# Substitutions in a minibinder against chorismate mutase

The surface this binder covers on chorismate mutase from Anoxynatronum is mostly helical, with methionines set among acidic and amide side chains and a short strand and loops alongside. The binder, 63 residues long, lays three strands against it. All structures and changes in binding described here are computed, not measured.

Target sequence: MNLMSLRGAITVEEDQAEFIDMAMMELMNTLIQQNQLNEDQVVNLIVSATSDLVSRYPSVVVREQLGWNDTAILNVEEKVVIGQLPRCIRVLLTIQTPLTKSELVHVYLREAVKLRPDWQ

Starting binder: QRQIQLRKAVRTNGNDEEAKKAAEEFEKLAEEAKAAGYKVLLLPFTLGLDDGDRIPYFSLTIR

A model of the two together, with the target as the first chain:
């Protein structure tokens, strides 16, 4: 078992609670499936959102839909930077996993693919 | 890496026929992409709304 960081990002079409919920569930379900995650592997989850997403904490669906009631979760606001990708949710999970760094699948969906087009 | 992402949320208020149709459409697209040699992730799930309604959701990623 290794202590690893798992990253993801997705964009939201509009600042509405339903759209935030849909985007966050898509991102989380993709991360879970691609990395075979169970809640008990997750040490914590940090969720950031850009300041133009104010209708909903993205973490709501992690509690209410995924049922991750035992995971420590922090919602933060992403620093405002000129040229930043708008309406963007990012996640950072600290996990215990048998996977190696090369086997981890970081997930970038919708317009967030622009954040990691070729990062090494 | 380039990827194609398709998604659909089905607002049915419990009407299963539209959700079945969407599932069949996405399954067909997934199988066609697999046959063409792509890596495919078909991810169906359901979003529960605050009023208790549920929205079937389908996400298809092709790489």
């Amino acid at each position: 078992m290794n202590l690893m960081s798992l990253r993801g990002a997705i964009t939201v079409e509009e600042d509405q609670a339903e759209f935030i919920d849909m985007a966050m569930m898509e991102l989380m379900n993709t991360l879970i499936q691609q990395n075979q995650l169970n809640e008990d592997q997750v040490v914590n989850l940090i969720v950031s959102a850009t300041s133009d997403l104010v209708s909903r904490y993205p973490s709501v669906v992690v509690r209410e839909q995924l049922g991750w009631n035992d995971t420590a979760i922090l919602n933060v606001e992403e620093k405002v930077v000129i040229g930043q990708l708008p309406r963007c949710i990012r996640v950072l999970l600290t996990i215990q996993t048998p996977l190696t760094k090369s086997e981890l699948v970081h997930v970038y969906l919708r317009e967030a693919v622009k954040l990691r087009p070729d990062w090494q | 890496q380039r990827q194609i992402q398709l998604r659909k949320a089905v607002r049915t208020n419990g009407n299963d026929e539209e959700a079945k149709k969407a599932a069949e459409e996405f399954e067909k697209l997934a199988e066609e992409a697999k046959a063409a040699g792509y890596k495919v992730l078909l991810l169906p799930f359901t979003l529960g709304l605050d009023d208790g309604d549920r929205i079937p959701y389908f996400s298809l990623t092709i790489r």

The binder's second strand runs along the target from E18 to Q34, its third crosses target M22 and E26, and its first meets target L109 and R110. Each variant is made from, and compared with, the best design so far: the incumbent.

## L49Y and Y57D

Binder L49 rests against target E18, while binder Y57 lies over target M22 and E26 and hydrogen-bonds to E26 and R110. With L49Y and Y57D together, predicted affinity falls sharply. No reliable pose emerges. Trading a ring for a carboxylate near E26 is a plausible cause, but the two substitutions cannot be separated.

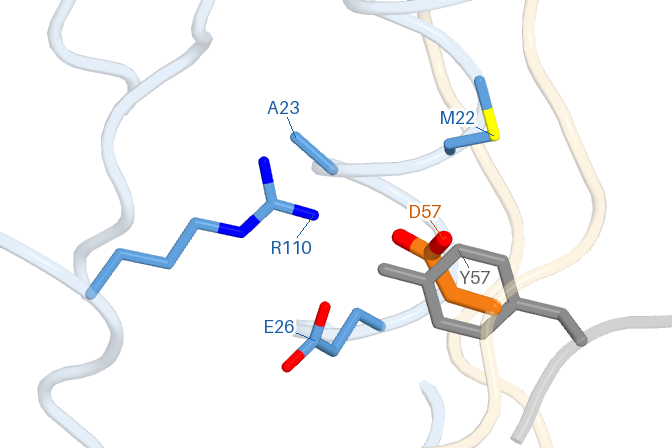
Y57D laid onto the earlier pose near target M22, E26 and R110, with the old side chain gray, the new one orange and target residues blue. Throughout, dashed lines are the polar contacts of just the one model drawn; the discussion ignores those that don't recur across predictions.

## S59K

Binder S59 sits against target E26 and hydrogen-bonds to it. S59K is predicted to make the design bind much worse, and its placement becomes uncertain. Lysine might seem a natural partner for glutamate, but there is probably too little room for it.

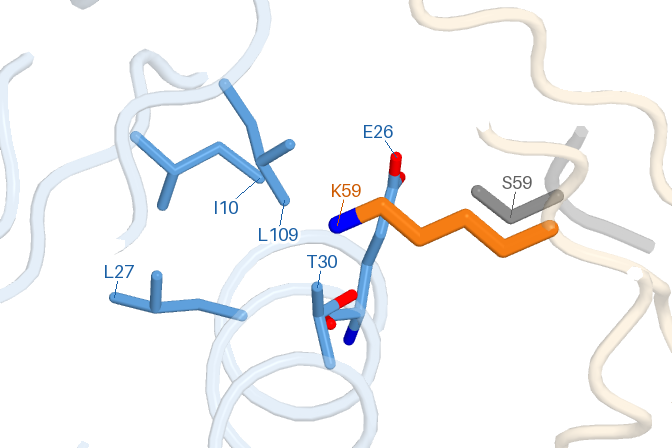
S59K laid onto the earlier pose, with target E26, L27, T30 and L109.

## N15D

Binder N15 is a loop residue with no lasting target contact. The computed verdict on N15D is stabilizing for binding, and it becomes the incumbent. The aspartate makes no steady contact either. Elsewhere, binder L47 trades target Q65 for M25, and binder D50 is no longer close to the like-charged target E64. Any benefit seems indirect.

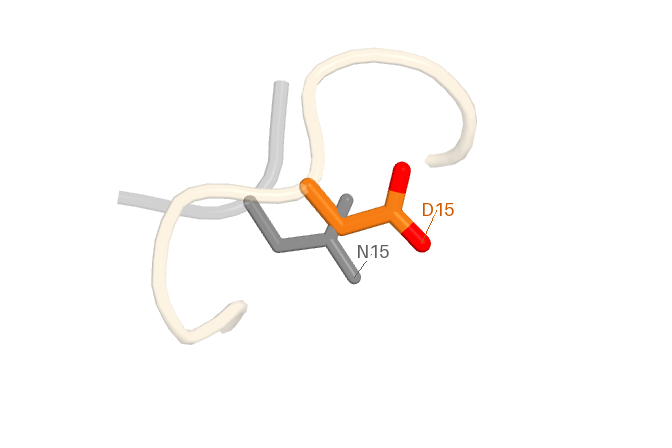
N15D, with no target residue close enough to draw.

## G48N

Binder G48, in the second strand, hydrogen-bonds through its backbone to target Q65. G48N seems to favor complex formation in the model, and is carried forward. Asparagine keeps that bond and also leans against Q65, which may explain the gain, although binder Q3 loses touch with target V113.

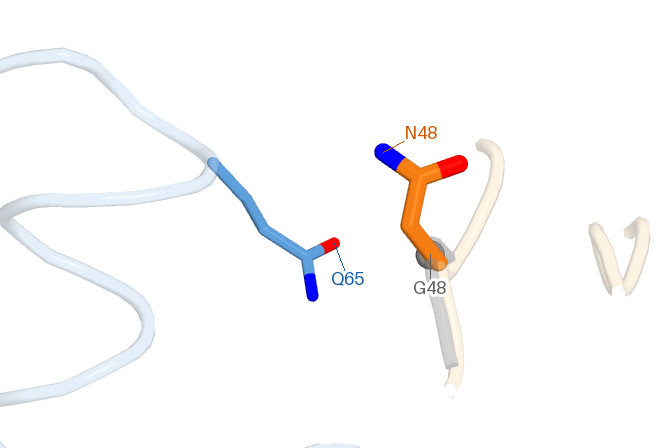
G48N beside target Q65.

## S59K

Binder S59 still hydrogen-bonds to target E26 in the incumbent, now carrying N15D and G48N. With S59K, predicted affinity drops steeply. Again the complex cannot be placed with confidence, supporting the inference that this site suits a small side chain.

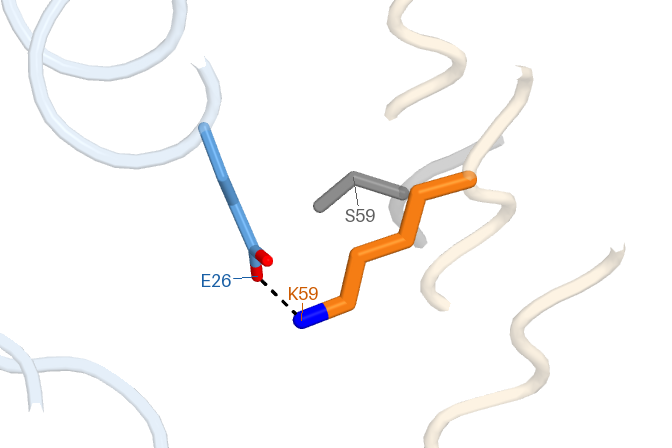
S59K beside target E26.

## A9K and D50V

Binder A9 touches target M22, and binder D50 forms a salt bridge with target R56 while sitting near the like-charged D21. A9K with D50V is expected to make binding far worse. No dependable pose results. Crowding at M22, loss of the salt bridge, or both could be responsible.

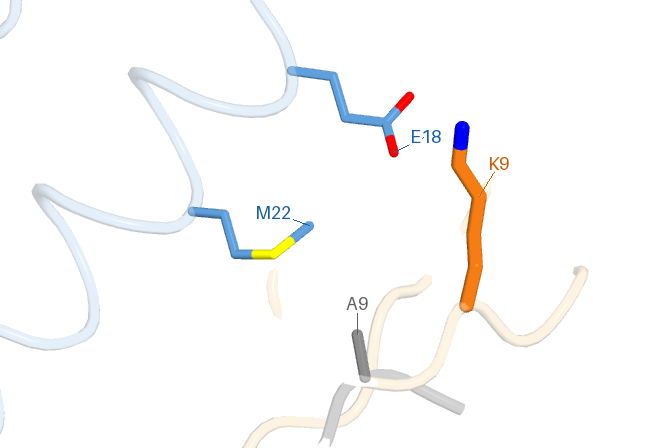
A9K laid onto the earlier pose, with target E18 and M22.

## L41Q

Binder L41, in the second strand, lies against target Q34. L41Q is computed to be destabilizing for binding. The glutamine touches and hydrogen-bonds to both target Q33 and Q34, so the contacts alone do not explain the loss. Exposed hydrogen bonds may gain little over those already made with water.

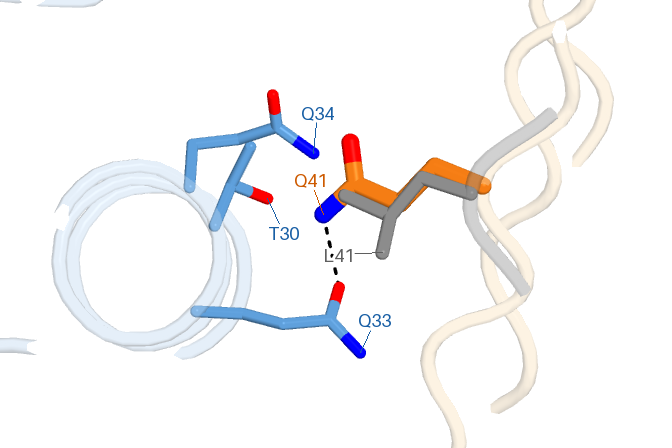
L41Q with target T30, Q33 and Q34.

## E18A

The binder's own E18 sits in its helix, with no steady hold on the target. E18A seems to leave modelled complex formation about the same, and is not kept. Alanine makes no lasting contact either, as fits a position outside the interface, though binder R7 loses a salt bridge to target E26.

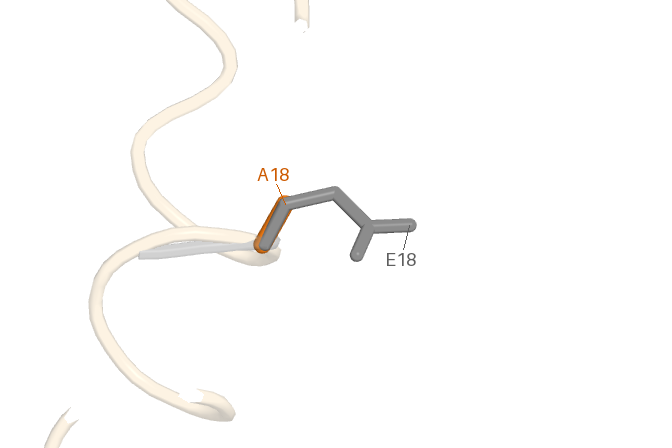
Binder E18A, with no target residue near enough to draw.

## F45V

Binder F45 spreads over target M25, E26 and N29. With F45V, predicted affinity is greatly reduced. Valine still reaches M25 and N29 but not E26, and several surrounding contacts rearrange. The broad ring probably covers this part of the helix in a way a short, branched side chain cannot.

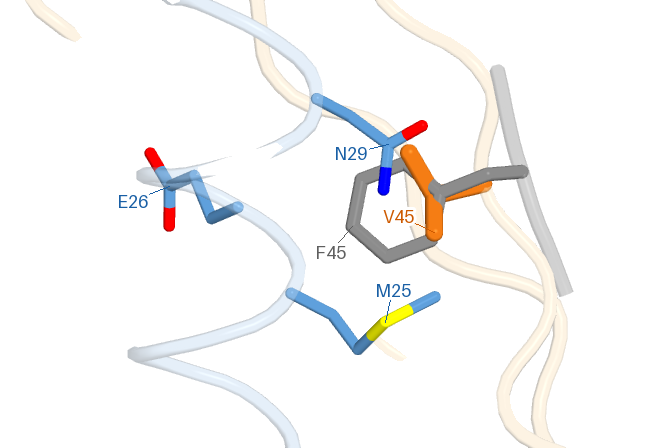
F45V with target M25, E26 and N29.

## Q5N and R7L

Binder Q5 hydrogen-bonds to the backbone of target Y108 and R110 and touches L109. Binder R7 lies against target E26 and R110, forming a salt bridge with the former. Q5N with R7L is predicted to make the design bind much worse, leaving no trustworthy pose. Asparagine may fall short of the backbone, and leucine cannot form a salt bridge, but neither effect is isolated.

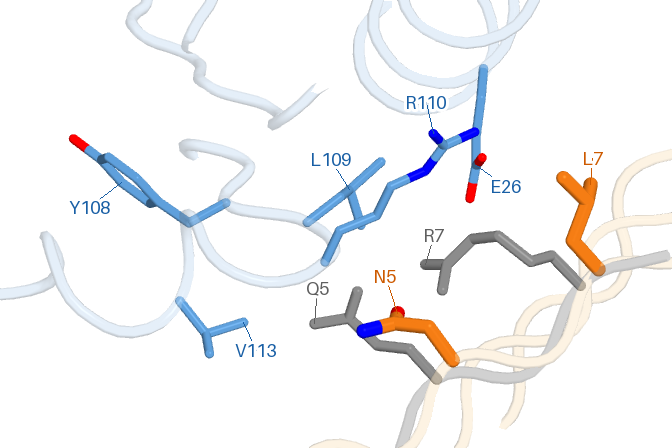
Q5N and R7L with target E26, Y108, L109 and R110.

## Q1G

Binder Q1, at the chain's tip, has no persistent target contact. The computed verdict on Q1G is roughly neutral for binding, so the incumbent stays. Glycine makes a backbone hydrogen bond to target R116, but a bond at a presumably mobile terminus may be worth little.

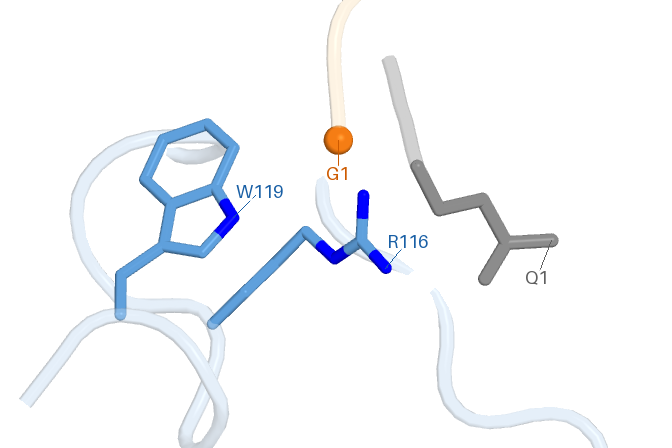
Q1G with target R116 and W119.

## L41S

Binder position 41 is still leucine, resting against target Q34. L41S seems to strongly disfavor complex formation in the model. Serine hydrogen-bonds to target Q33 and Q34, and binder L42 gains a backbone bond to Q33, but the snug side-chain contact is gone. Since glutamine keeps such contact and costs less, bulk appears to matter here.

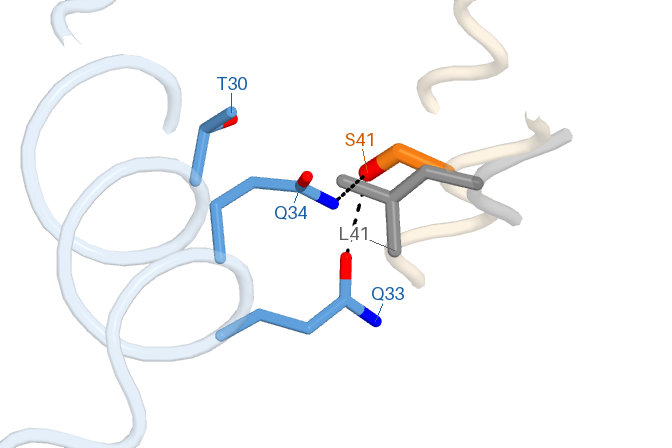
L41S with target T30, Q33 and Q34.

## R63L

Binder R63, the last residue, only grazes target Q34. R63L lowers predicted affinity. Leucine has no steady target contact, and so small a change explains little. Losing a positive charge near a fairly acidic surface may contribute.

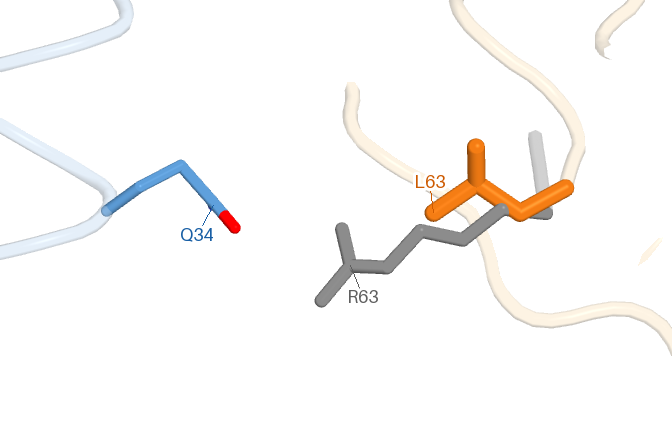
R63L near target Q34.

## L47F

Binder L47 nestles against target D21 and M22. L47F is expected to make the design bind worse. The ring keeps both contacts and adds target Q65, while binder N48 swaps its close fit against Q65 for another hydrogen bond and binder R7 shifts from target E26 to E13. The extra bulk may disturb its neighbors more than it helps.

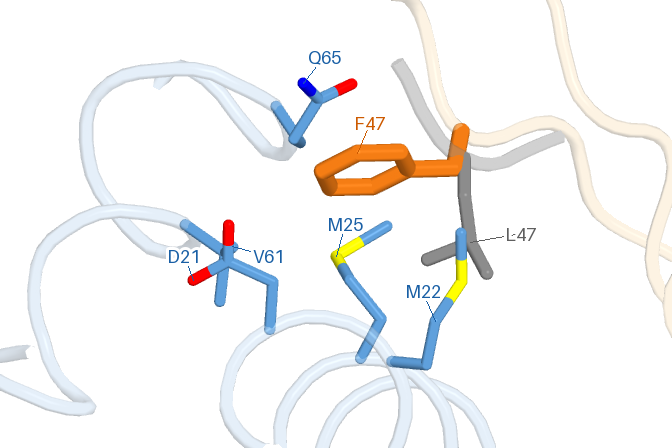
L47F with target D21, M22, M25 and Q65.

## Q3L and F45M

Binder Q3 has no steady target contact in this incumbent, while binder F45 covers target M25, E26 and N29. Q3L with F45M is computed to be strongly destabilizing for binding, with no well-defined pose. Loss of the ring is the likelier cause, given F45V, but Q3L cannot be cleared.

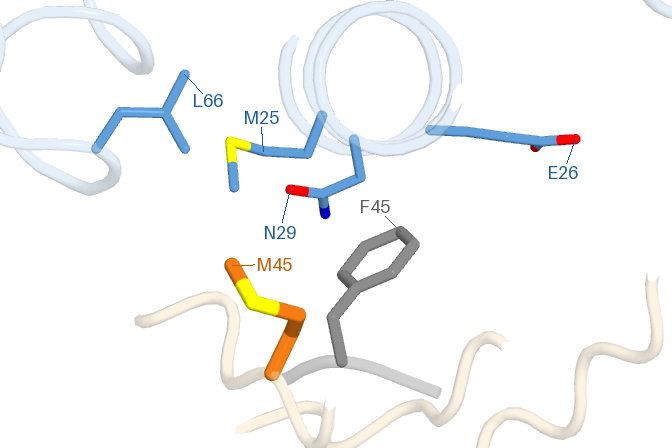
F45M with target M25, E26, N29 and L66.

## L41Q and P44Q

Binder L41 contacts target Q34, and binder P44, in the same strand, has no lasting target contact. Together, L41Q and P44Q seem to favor complex formation in the model, and the pair joins the incumbent. Binder Q41 touches target T30 and Q34 and hydrogen-bonds to Q34, while Q44 makes no steady contact. Elsewhere, binder L42 bonds through its backbone to target Q33, binder Q3 reaches target R116, and binder R7 moves from target E26 to E13.

L41Q alone lost to the same incumbent, so P44Q makes the difference, at least alongside Q41. Proline lacks a backbone NH and fits strands poorly, so replacing it may let this strand settle.

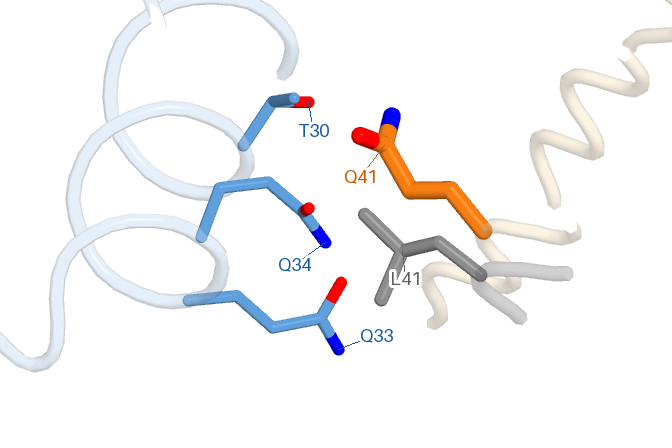
L41Q, from the variant that also carries P44Q, with target T30, Q33 and Q34.

## Y57H

Binder Y57 covers target M22 and E26 and hydrogen-bonds to E26 and R110. With Y57H, predicted affinity decreases. Histidine still touches M22 and E26 but makes neither hydrogen bond, suggesting that tyrosine's reach and hydroxyl matter as well as its ring.

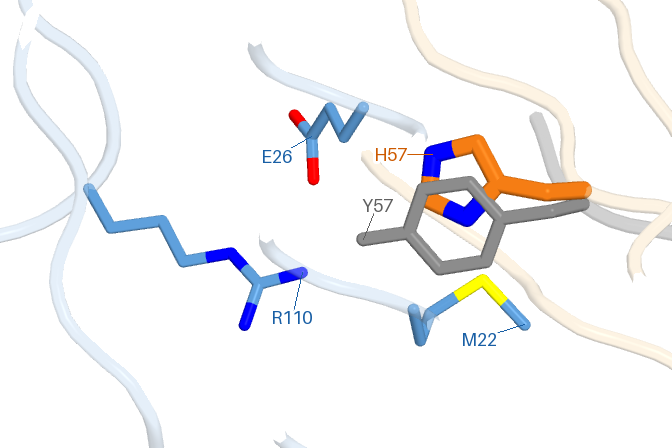
Y57H with target M22, E26 and R110.

## L47S

Binder L47 remains against target D21 and M22. L47S is predicted to make binding far worse, and no convincing pose is found. Serine probably leaves the methionine poorly covered. With phenylalanine also losing ground, a medium-sized hydrophobic side chain looks the best fit.

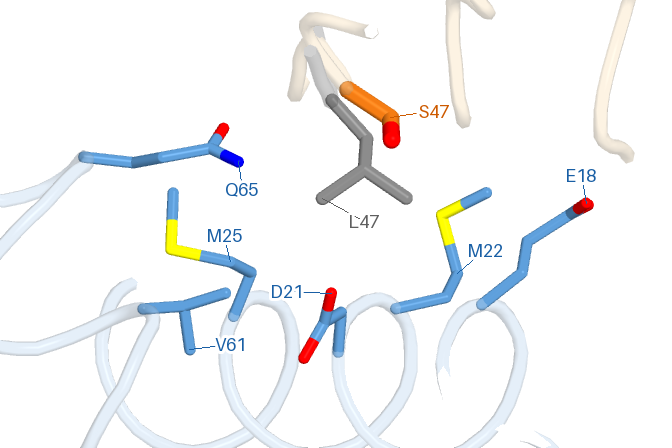
L47S laid onto the earlier pose, with target D21, M22, M25 and Q65.

## F45R

Binder F45 now spans target M22, M25, E26 and N29. The computed verdict on F45R is severely destabilizing for binding, and the pose is left unresolved. Arginine could in principle pair with E26, but a flexible, charged side chain is probably a poor replacement for a flat ring against two methionines.

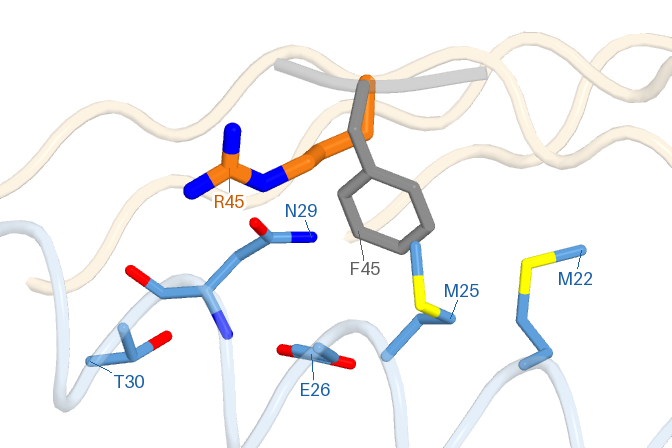
F45R laid onto the earlier pose, with target M22, M25, E26 and N29.

## The resulting design

The best design overall carries N15D, L41Q, P44Q and G48N. It is predicted to bind far better than the start, with a confidently modelled interface.

Final binder: QRQIQLRKAVRTNGDDEEAKKAAEEFEKLAEEAKAAGYKVQLLQFTLNLDDGDRIPYFSLTIR

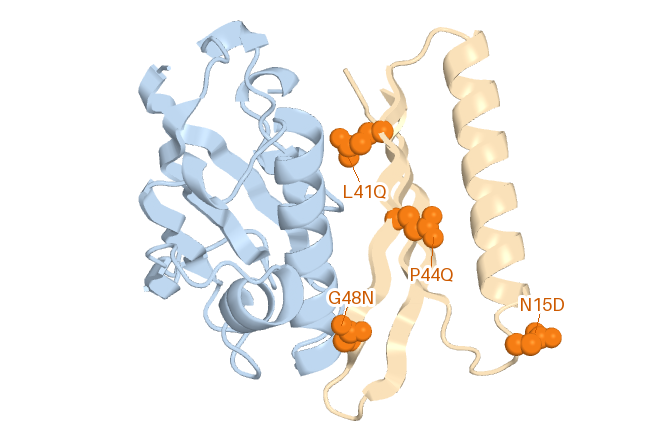
The whole final complex, with the target pale blue, the binder pale orange and side chains that differ from the start as orange spheres.

## What this target wants from a binder

The predictions favor hydrophobic cover for the helical patch around target M22 and M25, with phenylalanine at binder position 45 and leucine at 47. Around target E26, they favor tyrosine at binder 57, which also hydrogen-bonds to target R110, and a small serine at 59.

Toward the edges, they favor asparagine at binder 48 against target Q65. Facing target Q34, binder 41 does better as leucine than as glutamine or serine while proline occupies 44, but glutamines at both positions do better still. Aspartate at 15 and arginine at 63 are preferred for less clear reasons. Binder Q5 and R7, by target L109 and R110, and D50, by target R56, are sensible to retain, though they were changed only in paired substitutions.

The predictions argue against placing lysine at 59 or arginine at 45 merely because target E26 is close, against shrinking 45, 47 or 57, and against enlarging 47 to phenylalanine. Extra hydrogen bonds at the rim do not by themselves bring better predicted binding.